A protein surface that mixes charged and oily side chains poses a double problem: a binder has to cover hydrophobic patches while leaving nearby charges either paired or in water. The target here, a DUF559 domain-containing protein from Marinobacter sp., offers such a surface to a helical minibinder of 94 residues.

Target sequence: MRLSNADVDKLLSENKLNPSIARQIKQAQTVGKEHSKKVIKKLPVPTESKGEATVRIALMQAFGDWFDGGEIVCEYIPFESRRYRADFALPRYRIYIEVDGWSHHGAHLDAHHSDRERGLFFSQHDWLPFRVSHKQATQSPSMLTDALAGALQLRTPLDRESLKIEKLKNPETTYTRPCPVV

Starting binder sequence: QRLTKAEARRELYRGASEALQAVLQAADDDDDDDDDDDDDDDEEDLEELLEDVLRLFFYVDERLDKRGTFSPEEVQSYAALFQVLQDSARRKRQ

A model of the two together, with the target as the first chain:
């Protein structure tokens, strides 16, 4: 992270930064200094791509996290009959979002998938796709969120109470799905 | 006065989104140039600002996940850090 110690000290002098947080940030910035210049990164690099992270932040800001009372779920598997996984979804509106078509499937290869067959299955169940490239995601995330806002005006949402969604973790990934009812 | 996890996360996303928009606006203004001589420093700086916003976001998001409640001062501190990055992006745009 490239917040300079001068930036931190300025915020401290202006009473805009909690001193405990300032110490934590300064400590995090000094840890990677020991070895080579390529180890100057202080905070962990995200495992998520920059495009996916940018989309996630934009979606969460605009529509909120489902588990905080908003609309967005991540790594969503809407169907019991098929293990199709969307990068993001607004389940009340049956909208799913894909950042770069192949990356949204992760590493699972135990089912035969074709992009066409998967798309038809979503369409068959009245799911509306929003696909963006990594470049679109990083250059203009507001284009995606504005388009979604328009789509939300045209679709009738399901009642939130009719949807129970659980967050699950296997050894390698976190994902979400509707809770089994029966 | 303590904020719930949901309230604190909403403010985190607000701060991160505003900083990202500033960085992306600065990058968008530069994309129309096909000059390849001295623009490396400016593009590299904007890419590094983008990475800094994302790193700060993941750092703060991870801490918010581990805590149950938050003070407004703690949330304002994170917002102030994002504002520094936002201001840096706006200076680069000029």
């Amino acid at each position: 992270m490239r917040l300079s110690n001068a930036d931190v000290d300025k915020l401290l002098s202006e009473n805009k930064l909690n001193p405990s947080i300032a110490r934590q940030i300064k400590q995090a910035q000094t840890v990677g200094k020991e070895h080579s210049k390529k180890v100057i990164k202080k905070l962990p690099v995200p495992t998520e791509s920059k495009g996916e992270a940018t989309v996630r932040i934009a979606l969460m800001q605009a529509f909120g996290d489902w588990f905080d009372g908003g609309e967005i779920v991540c790594e969503y598997i809407p169907f019991e009959s098929r293990r199709y996984r969307a990068d993001f979804a607004l389940p009340r509106y049956r909208i799913y979002i894909e950042v770069d078509g192949w990356s949204h499937h992760g590493a699972h290869l135990d089912a035969h998938h074709s992009d066409r067959e998967r798309g038809l299955f979503f369409s068959q169940h009245d799911w509306l796709p929003f696909r963006v490239s990594h470049k679109q995601a990083t250059q203009s995330p507001s284009m995606l969120t504005d388009a979604l806002a328009g789509a939300l005006q045209l679709r009738t949402p399901l009642d939130r109470e009719s949807l129970k969604i659980e967050k699950l973790k296997n050894p390698e990934t976190t994902y979400t799905r509707p809770c089994p009812v029966v | 006065q303590r904020l719930t996890k949901a309230e604190a996360r909403r403010e985190l996303y607000r701060g991160a989104s505003e900083a990202l928009q500033a960085v992306l606006q600065a990058a968008d203004d530069d994309d129309d140039d096909d000059d390849d001589d001295d623009d490396d420093d400016d593009e590299e700086d904007l890419e590094e600002l983008l990475e800094d916003v994302l790193r700060l976001f993941f750092y703060v998001d991870e801490r918010l996940d581990k805590r149950g409640t938050f003070s407004p001062e703690e949330v304002q501190s994170y917002a102030a850090l994002f504002q520094v990055l936002q201001d840096s992006a706006r200076r680069k745009r000029q």

All structures and outcomes below are computed by comparing modelled complexes, and none is measured. Each variant is made from, and compared with, the best binder so far, called the working design. Mutations are always in the binder.

## Variant 1: positions 16, 50 and 54

Predicted affinity is compromised by mutating alanine 16 to glutamate, leucine 50 to alanine and leucine 54 to phenylalanine. In the working design, Ala16 rests on target Ile57, Leu50 grazes target Lys50 and Thr54, and Leu54 lies against target Lys50 and Ala53. The variant cannot be placed reliably on the target. A charge beside an isoleucine could be costly, as could altered packing, but these effects cannot be separated.

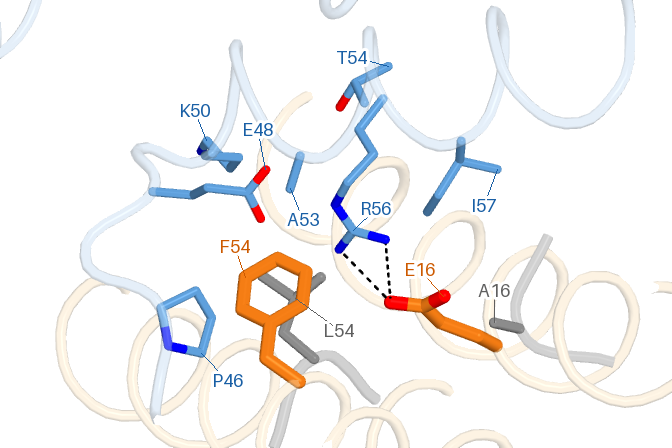
Leucine 54 to phenylalanine and alanine 16 to glutamate near target Lys50, Ala53 and Ile57, with old side chains gray, new ones orange and target residues blue. Each close-up shows one of several predicted models, with close polar atoms joined by dashes; only those that persist from model to model count as bonds in the text.

## Variant 2: position 48

The model says glutamate 48 to tryptophan leaves the interface about as strong as before. Glu48, on the binder's second helix, forms a salt bridge with target Arg2. Tryptophan instead leans on target Arg2 and Ile40, while binder Leu56 loses target Met1. The new packing may offset the losses, and the mutation is not kept.

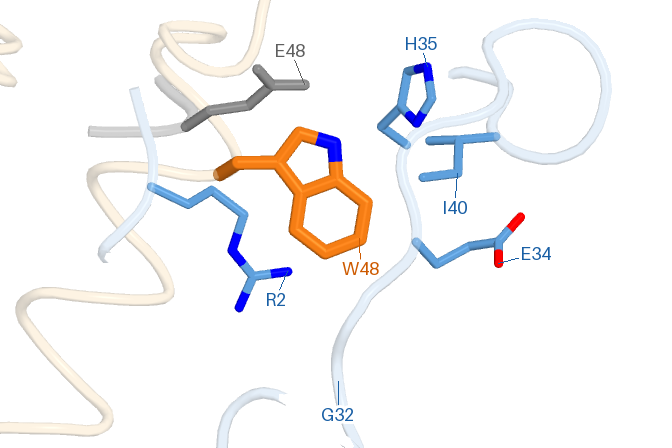
Glutamate 48 to tryptophan, with target Arg2 and Ile40.

## Variant 3: positions 48, 74 and 81

With glutamate 48 to leucine, glutamate 74 to asparagine and leucine 81 to valine in place, the binder is predicted to underperform the working design. Beforehand, Glu48 pairs with target Arg2; on the third helix, Glu74 touches target Ile21 and Leu81 meets target Leu3, Leu17 and Ile25. No dependable binding arrangement emerges afterwards, and no single mutation can be blamed.

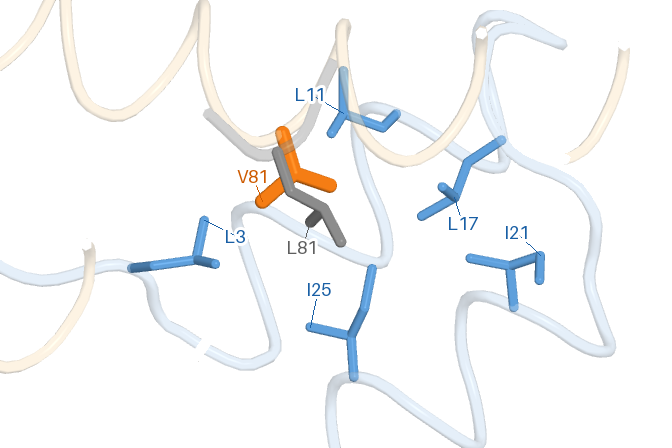
Leucine 81 to valine among target Leu3, Leu17 and Ile25.

## Variant 4: position 6

For predicted binding, alanine 6 to glycine is inconsequential. Ala6, in the first helix, sits against target Asp68, which glycine only brushes. The methyl group seems to contribute little, but removing it gains nothing, so alanine stays.

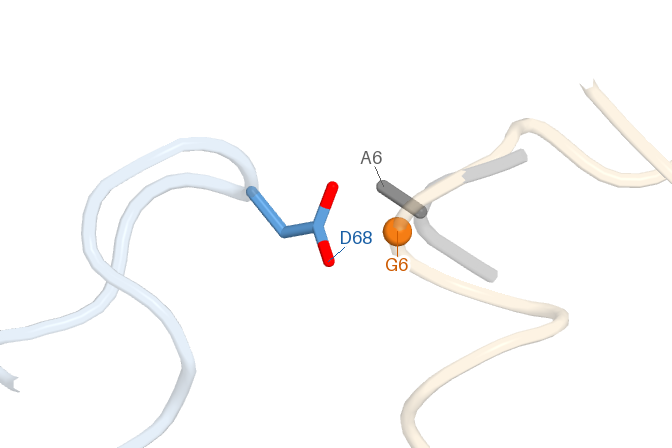
Alanine 6 to glycine beside target Asp68.

## Variant 5: positions 54, 55 and 74

Computed affinity falls with leucine 54 to glutamine, arginine 55 to tyrosine and glutamate 74 to tyrosine. Originally Leu54 contacts target Lys50 and Ala53, Arg55 lies along target Lys41, and Glu74 meets target Ile21. The variant's placement is uncertain. A polar amide may suit the packing site at 54 poorly, though either tyrosine could also be responsible.

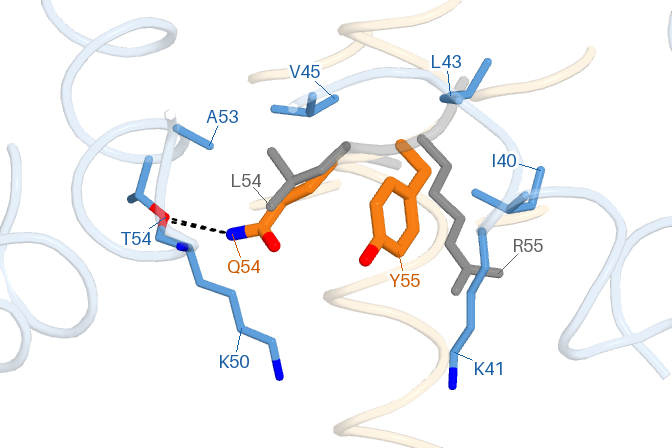
Leucine 54 to glutamine and arginine 55 to tyrosine, with target Lys41, Lys50 and Ala53.

## Variant 6: position 48

According to the model, glutamate 48 to arginine leaves binding essentially intact. The salt bridge with target Arg2 gives way to two neighboring positive charges, and binder Ser17, Leu24 and Phe58 lose target Gln61, Pro141 and Ala53, respectively. These contacts do not explain the tolerance, but the salt bridge again looks dispensable. The working design is unchanged.

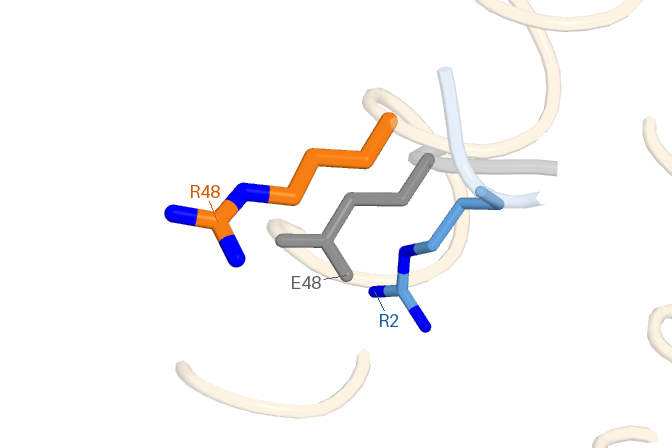
Glutamate 48 to arginine next to target Arg2.

## Variant 7: position 13

With tyrosine 13 mutated to serine, the binder is expected to fall short of the working design. Tyr13 reaches from the first helix to target Ile57 and Met60, and with serine there the model finds no convincing complex. This lone mutation suggests that the large ring covers hydrophobic surface that a short, polar side chain cannot.

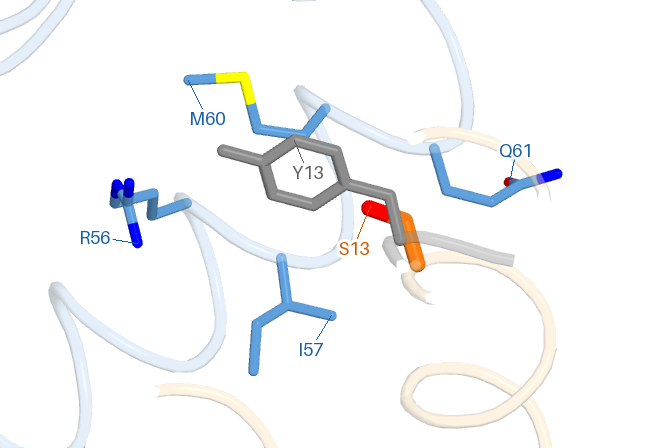
Tyrosine 13 to serine, with target Ile57 and Met60.

## Variant 8: position 54

For modelled binding, leucine 54 to isoleucine makes little difference. Both isomers sit against target Lys50 and Ala53. Elsewhere, binder Arg9 gains packing against target Asp68, while binder Tyr13 and Ala16 lose target Ile57. The trade appears roughly even, so the starting binder remains the working design.

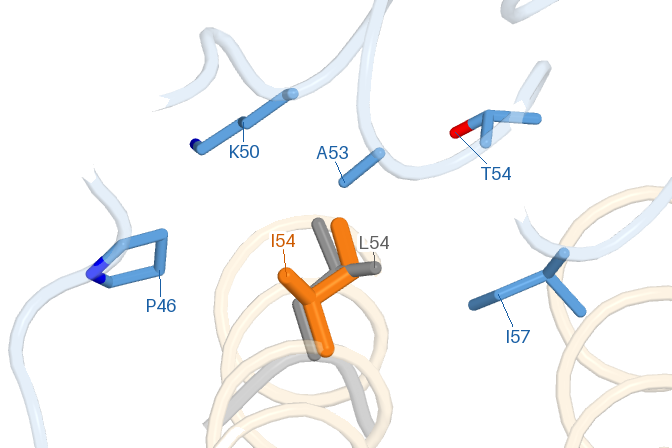
Leucine 54 to isoleucine near target Lys50, Ala53 and Ile57.

## Variant 9: position 81

Predicted affinity improves with leucine 81 to lysine. Leucine nestles among target Leu3, Leu17 and Ile25, whereas lysine touches target Val39 and the binder shifts on the target. Binder Glu48 now forms a salt bridge with target Lys41, and binder Asp52 and Arg9 gain packing against target Ile40 and Asp68, respectively. Binder Leu56 and Tyr59 lose target Met1 and Ile25, and binder Arg63 loses its hydrogen bond to target Gln24.

A charged side chain plausibly disfavors the old oily patch, so the benefit may come from repositioning more than from the lysine's own contact. This variant becomes the working design.

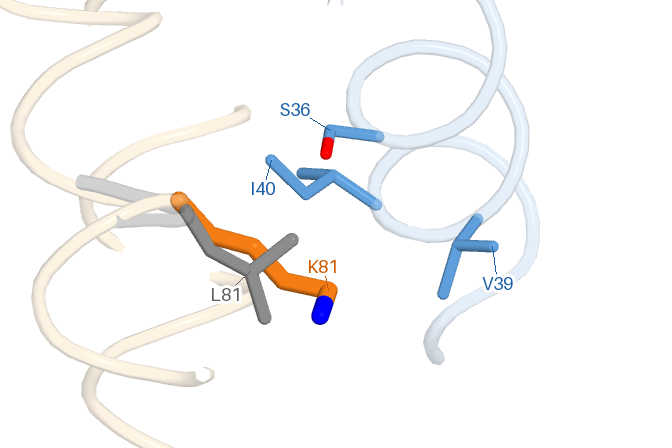
Leucine 81 to lysine near target Ser36, Val39 and Ile40, with the old binder laid onto the new pose.

## Variant 10: position 24

The model says leucine 24 to glutamine neither strengthens nor weakens the interface appreciably. Leu24, on the first helix, contacts target Thr138 and Pro141. Glutamine hydrogen bonds to the backbone of target Thr138 and rests against target Gln139 and Pro141. That bond may only repay the cost of taking an amide out of water. Leucine stays.

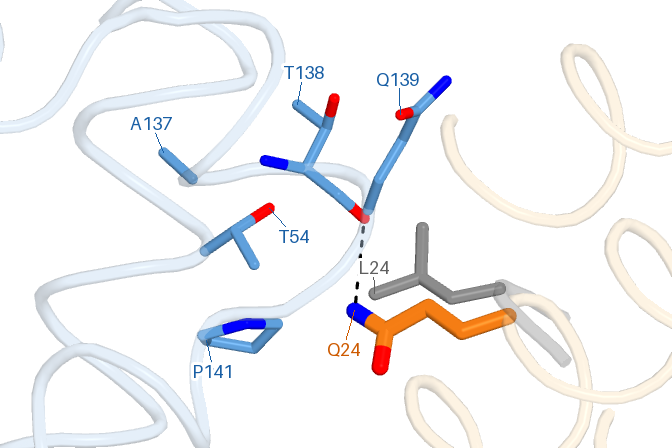
Leucine 24 to glutamine, with target Thr138, Gln139 and Pro141.

## Variant 11: positions 13, 17 and 58

Carrying tyrosine 13 to lysine, serine 17 to tryptophan and phenylalanine 58 to aspartate, the binder is predicted to trail the working design. Before mutation, Tyr13 covers target Ile57 and Met60, Ser17 meets target Gln61, and Phe58 lies on target Pro46. No trustworthy bound structure results. Replacing two aromatic rings with charges probably sacrifices hydrophobic packing, consistent with variant 7, although the bulky tryptophan may contribute.

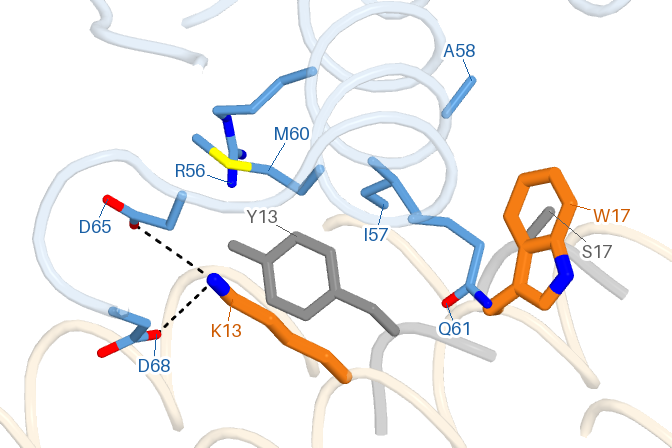
Tyrosine 13 to lysine and serine 17 to tryptophan near target Ile57, Met60 and Gln61.

## Variant 12: position 48

For computed binding, glutamate 48 to aspartate is neutral. Aspartate keeps the charge but is one methylene shorter, and the salt bridge with target Lys41 dwindles to a marginal contact. This pairing too seems to matter little. The mutation is not carried forward.

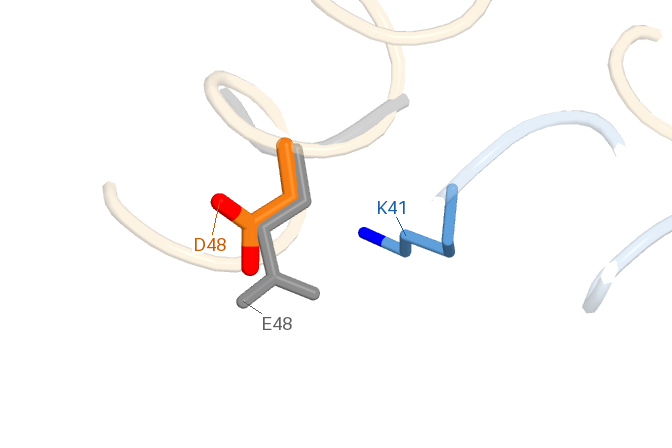
Glutamate 48 to aspartate beside target Lys41.

## Variant 13: positions 21, 34 and 61

Expected affinity rises with glutamine 21 to tyrosine, aspartate 34 to proline and aspartate 61 to glutamine. Gln21 only skims target Pro141, whereas tyrosine settles against it, as aromatic rings often do with proline. Binder position 34, in a loop, has no lasting target contact either way. Asp61 forms a salt bridge with target Arg56, which Gln61 hardly reaches. The tyrosine is a tempting explanation, but it is not tested alone. All three mutations join the working design.

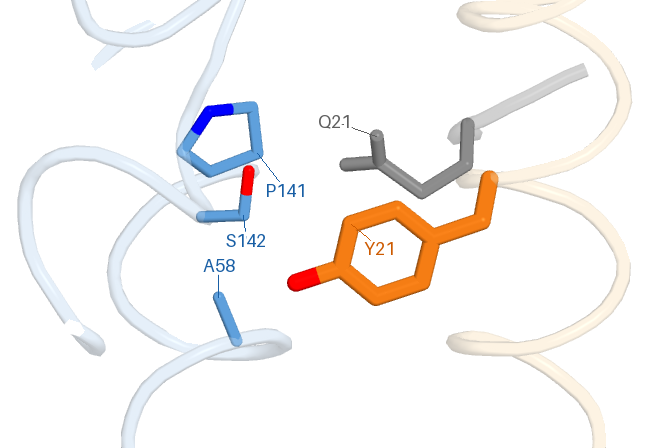
Glutamine 21 to tyrosine, with target Ala58, Pro141 and Ser142.

## Variant 14: position 55

The model says arginine 55 to proline greatly weakens the interface. Arg55 hydrogen bonds to the backbone of target Lys41 and lies across target Leu43 and Val45; the variant has no reliable placement. Proline cannot make that bond and also lacks the backbone NH that a helix needs, so it may distort the second helix as well. Arginine stays.

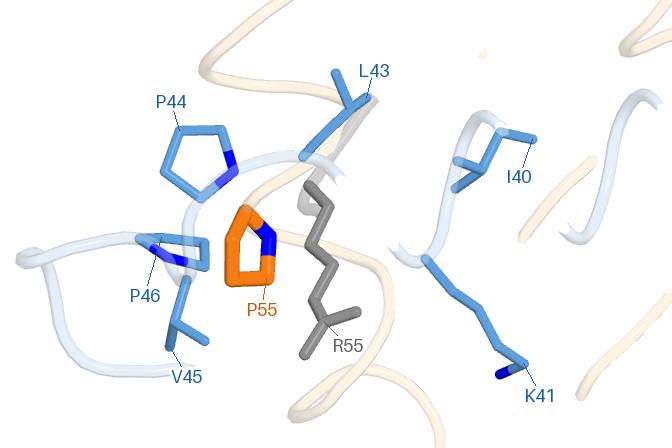
Arginine 55 to proline near target Lys41, Leu43 and Val45, with the variant laid onto the earlier design's pose.

## Variant 15: position 54

With leucine 54 to isoleucine in place, the binder is predicted to outperform the working design by a wide margin. Isoleucine keeps target Lys50 and Ala53 and adds target Pro46, while binder Leu56 gains target Ile40. The mutation is kept.

The same substitution is neutral in variant 8, before four other mutations and a shift in placement. Isoleucine branches closer to the backbone than leucine, and that shape presumably suits the rearranged interface. A mutation's value can depend on its background.

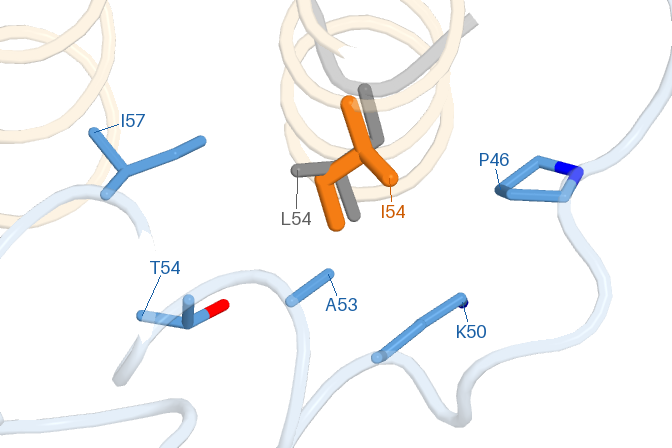
Leucine 54 to isoleucine among target Pro46, Lys50 and Ala53.

## Variant 16: position 58

For predicted binding, phenylalanine 58 to tyrosine is of little consequence. Either ring contacts target Pro46, Glu48, Ala53 and Arg56, and tyrosine adds hydrogen bonds to target Glu48 and Arg56. These may simply replace bonds to water. Phenylalanine stays.

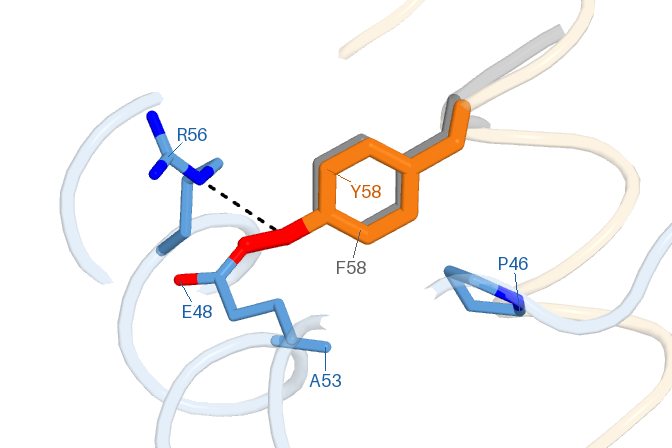
Phenylalanine 58 to tyrosine, with target Pro46, Glu48, Ala53 and Arg56.

## What this target asks of a binder

The best design is variant 15, predicted to bind far better than the start. It carries glutamine 21 to tyrosine, aspartate 34 to proline, leucine 54 to isoleucine, aspartate 61 to glutamine and leucine 81 to lysine.

Final binder sequence: QRLTKAEARRELYRGASEALYAVLQAADDDDDDPDDDDDDDDEEDLEELLEDVIRLFFYVQERLDKRGTFSPEEVQSYAAKFQVLQDSARRKRQ

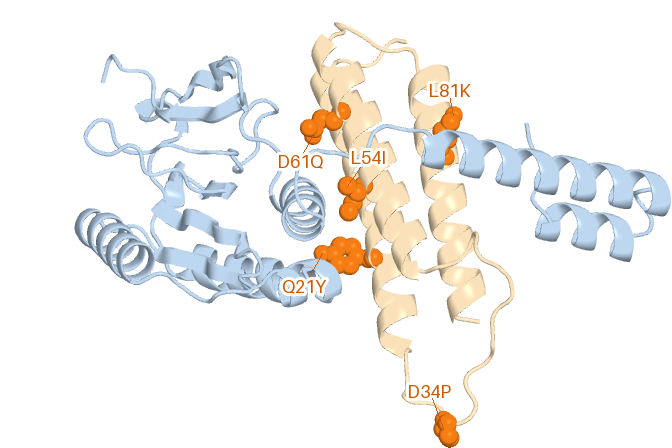
The whole final complex, with the target pale blue, the binder pale orange and side chains that differ from the start as orange spheres.

The predictions favor well-fitted hydrophobic and aromatic side chains on the binder's first two helices. On the first, they favor a large ring at 13 over target Met60, and possibly tyrosine at 21 against target Pro141. On the second, they favor isoleucine at 54 against target Pro46, Lys50 and Ala53, retain arginine at 55 beside target Leu43, and accept phenylalanine or tyrosine at 58. Binder Ala16, Leu20 and Phe57 cover target Ile57, though none is tested alone. At binder position 81, lysine is preferred to leucine, apparently through its effect on placement.

The predictions argue against serine at 13 and proline at 55, and, less certainly, against charges at 13, 16 or 58 or a polar side chain at 54. Changing the charge at binder position 48, or adding hydrogen bonds at 24 or 58, brings no predicted gain.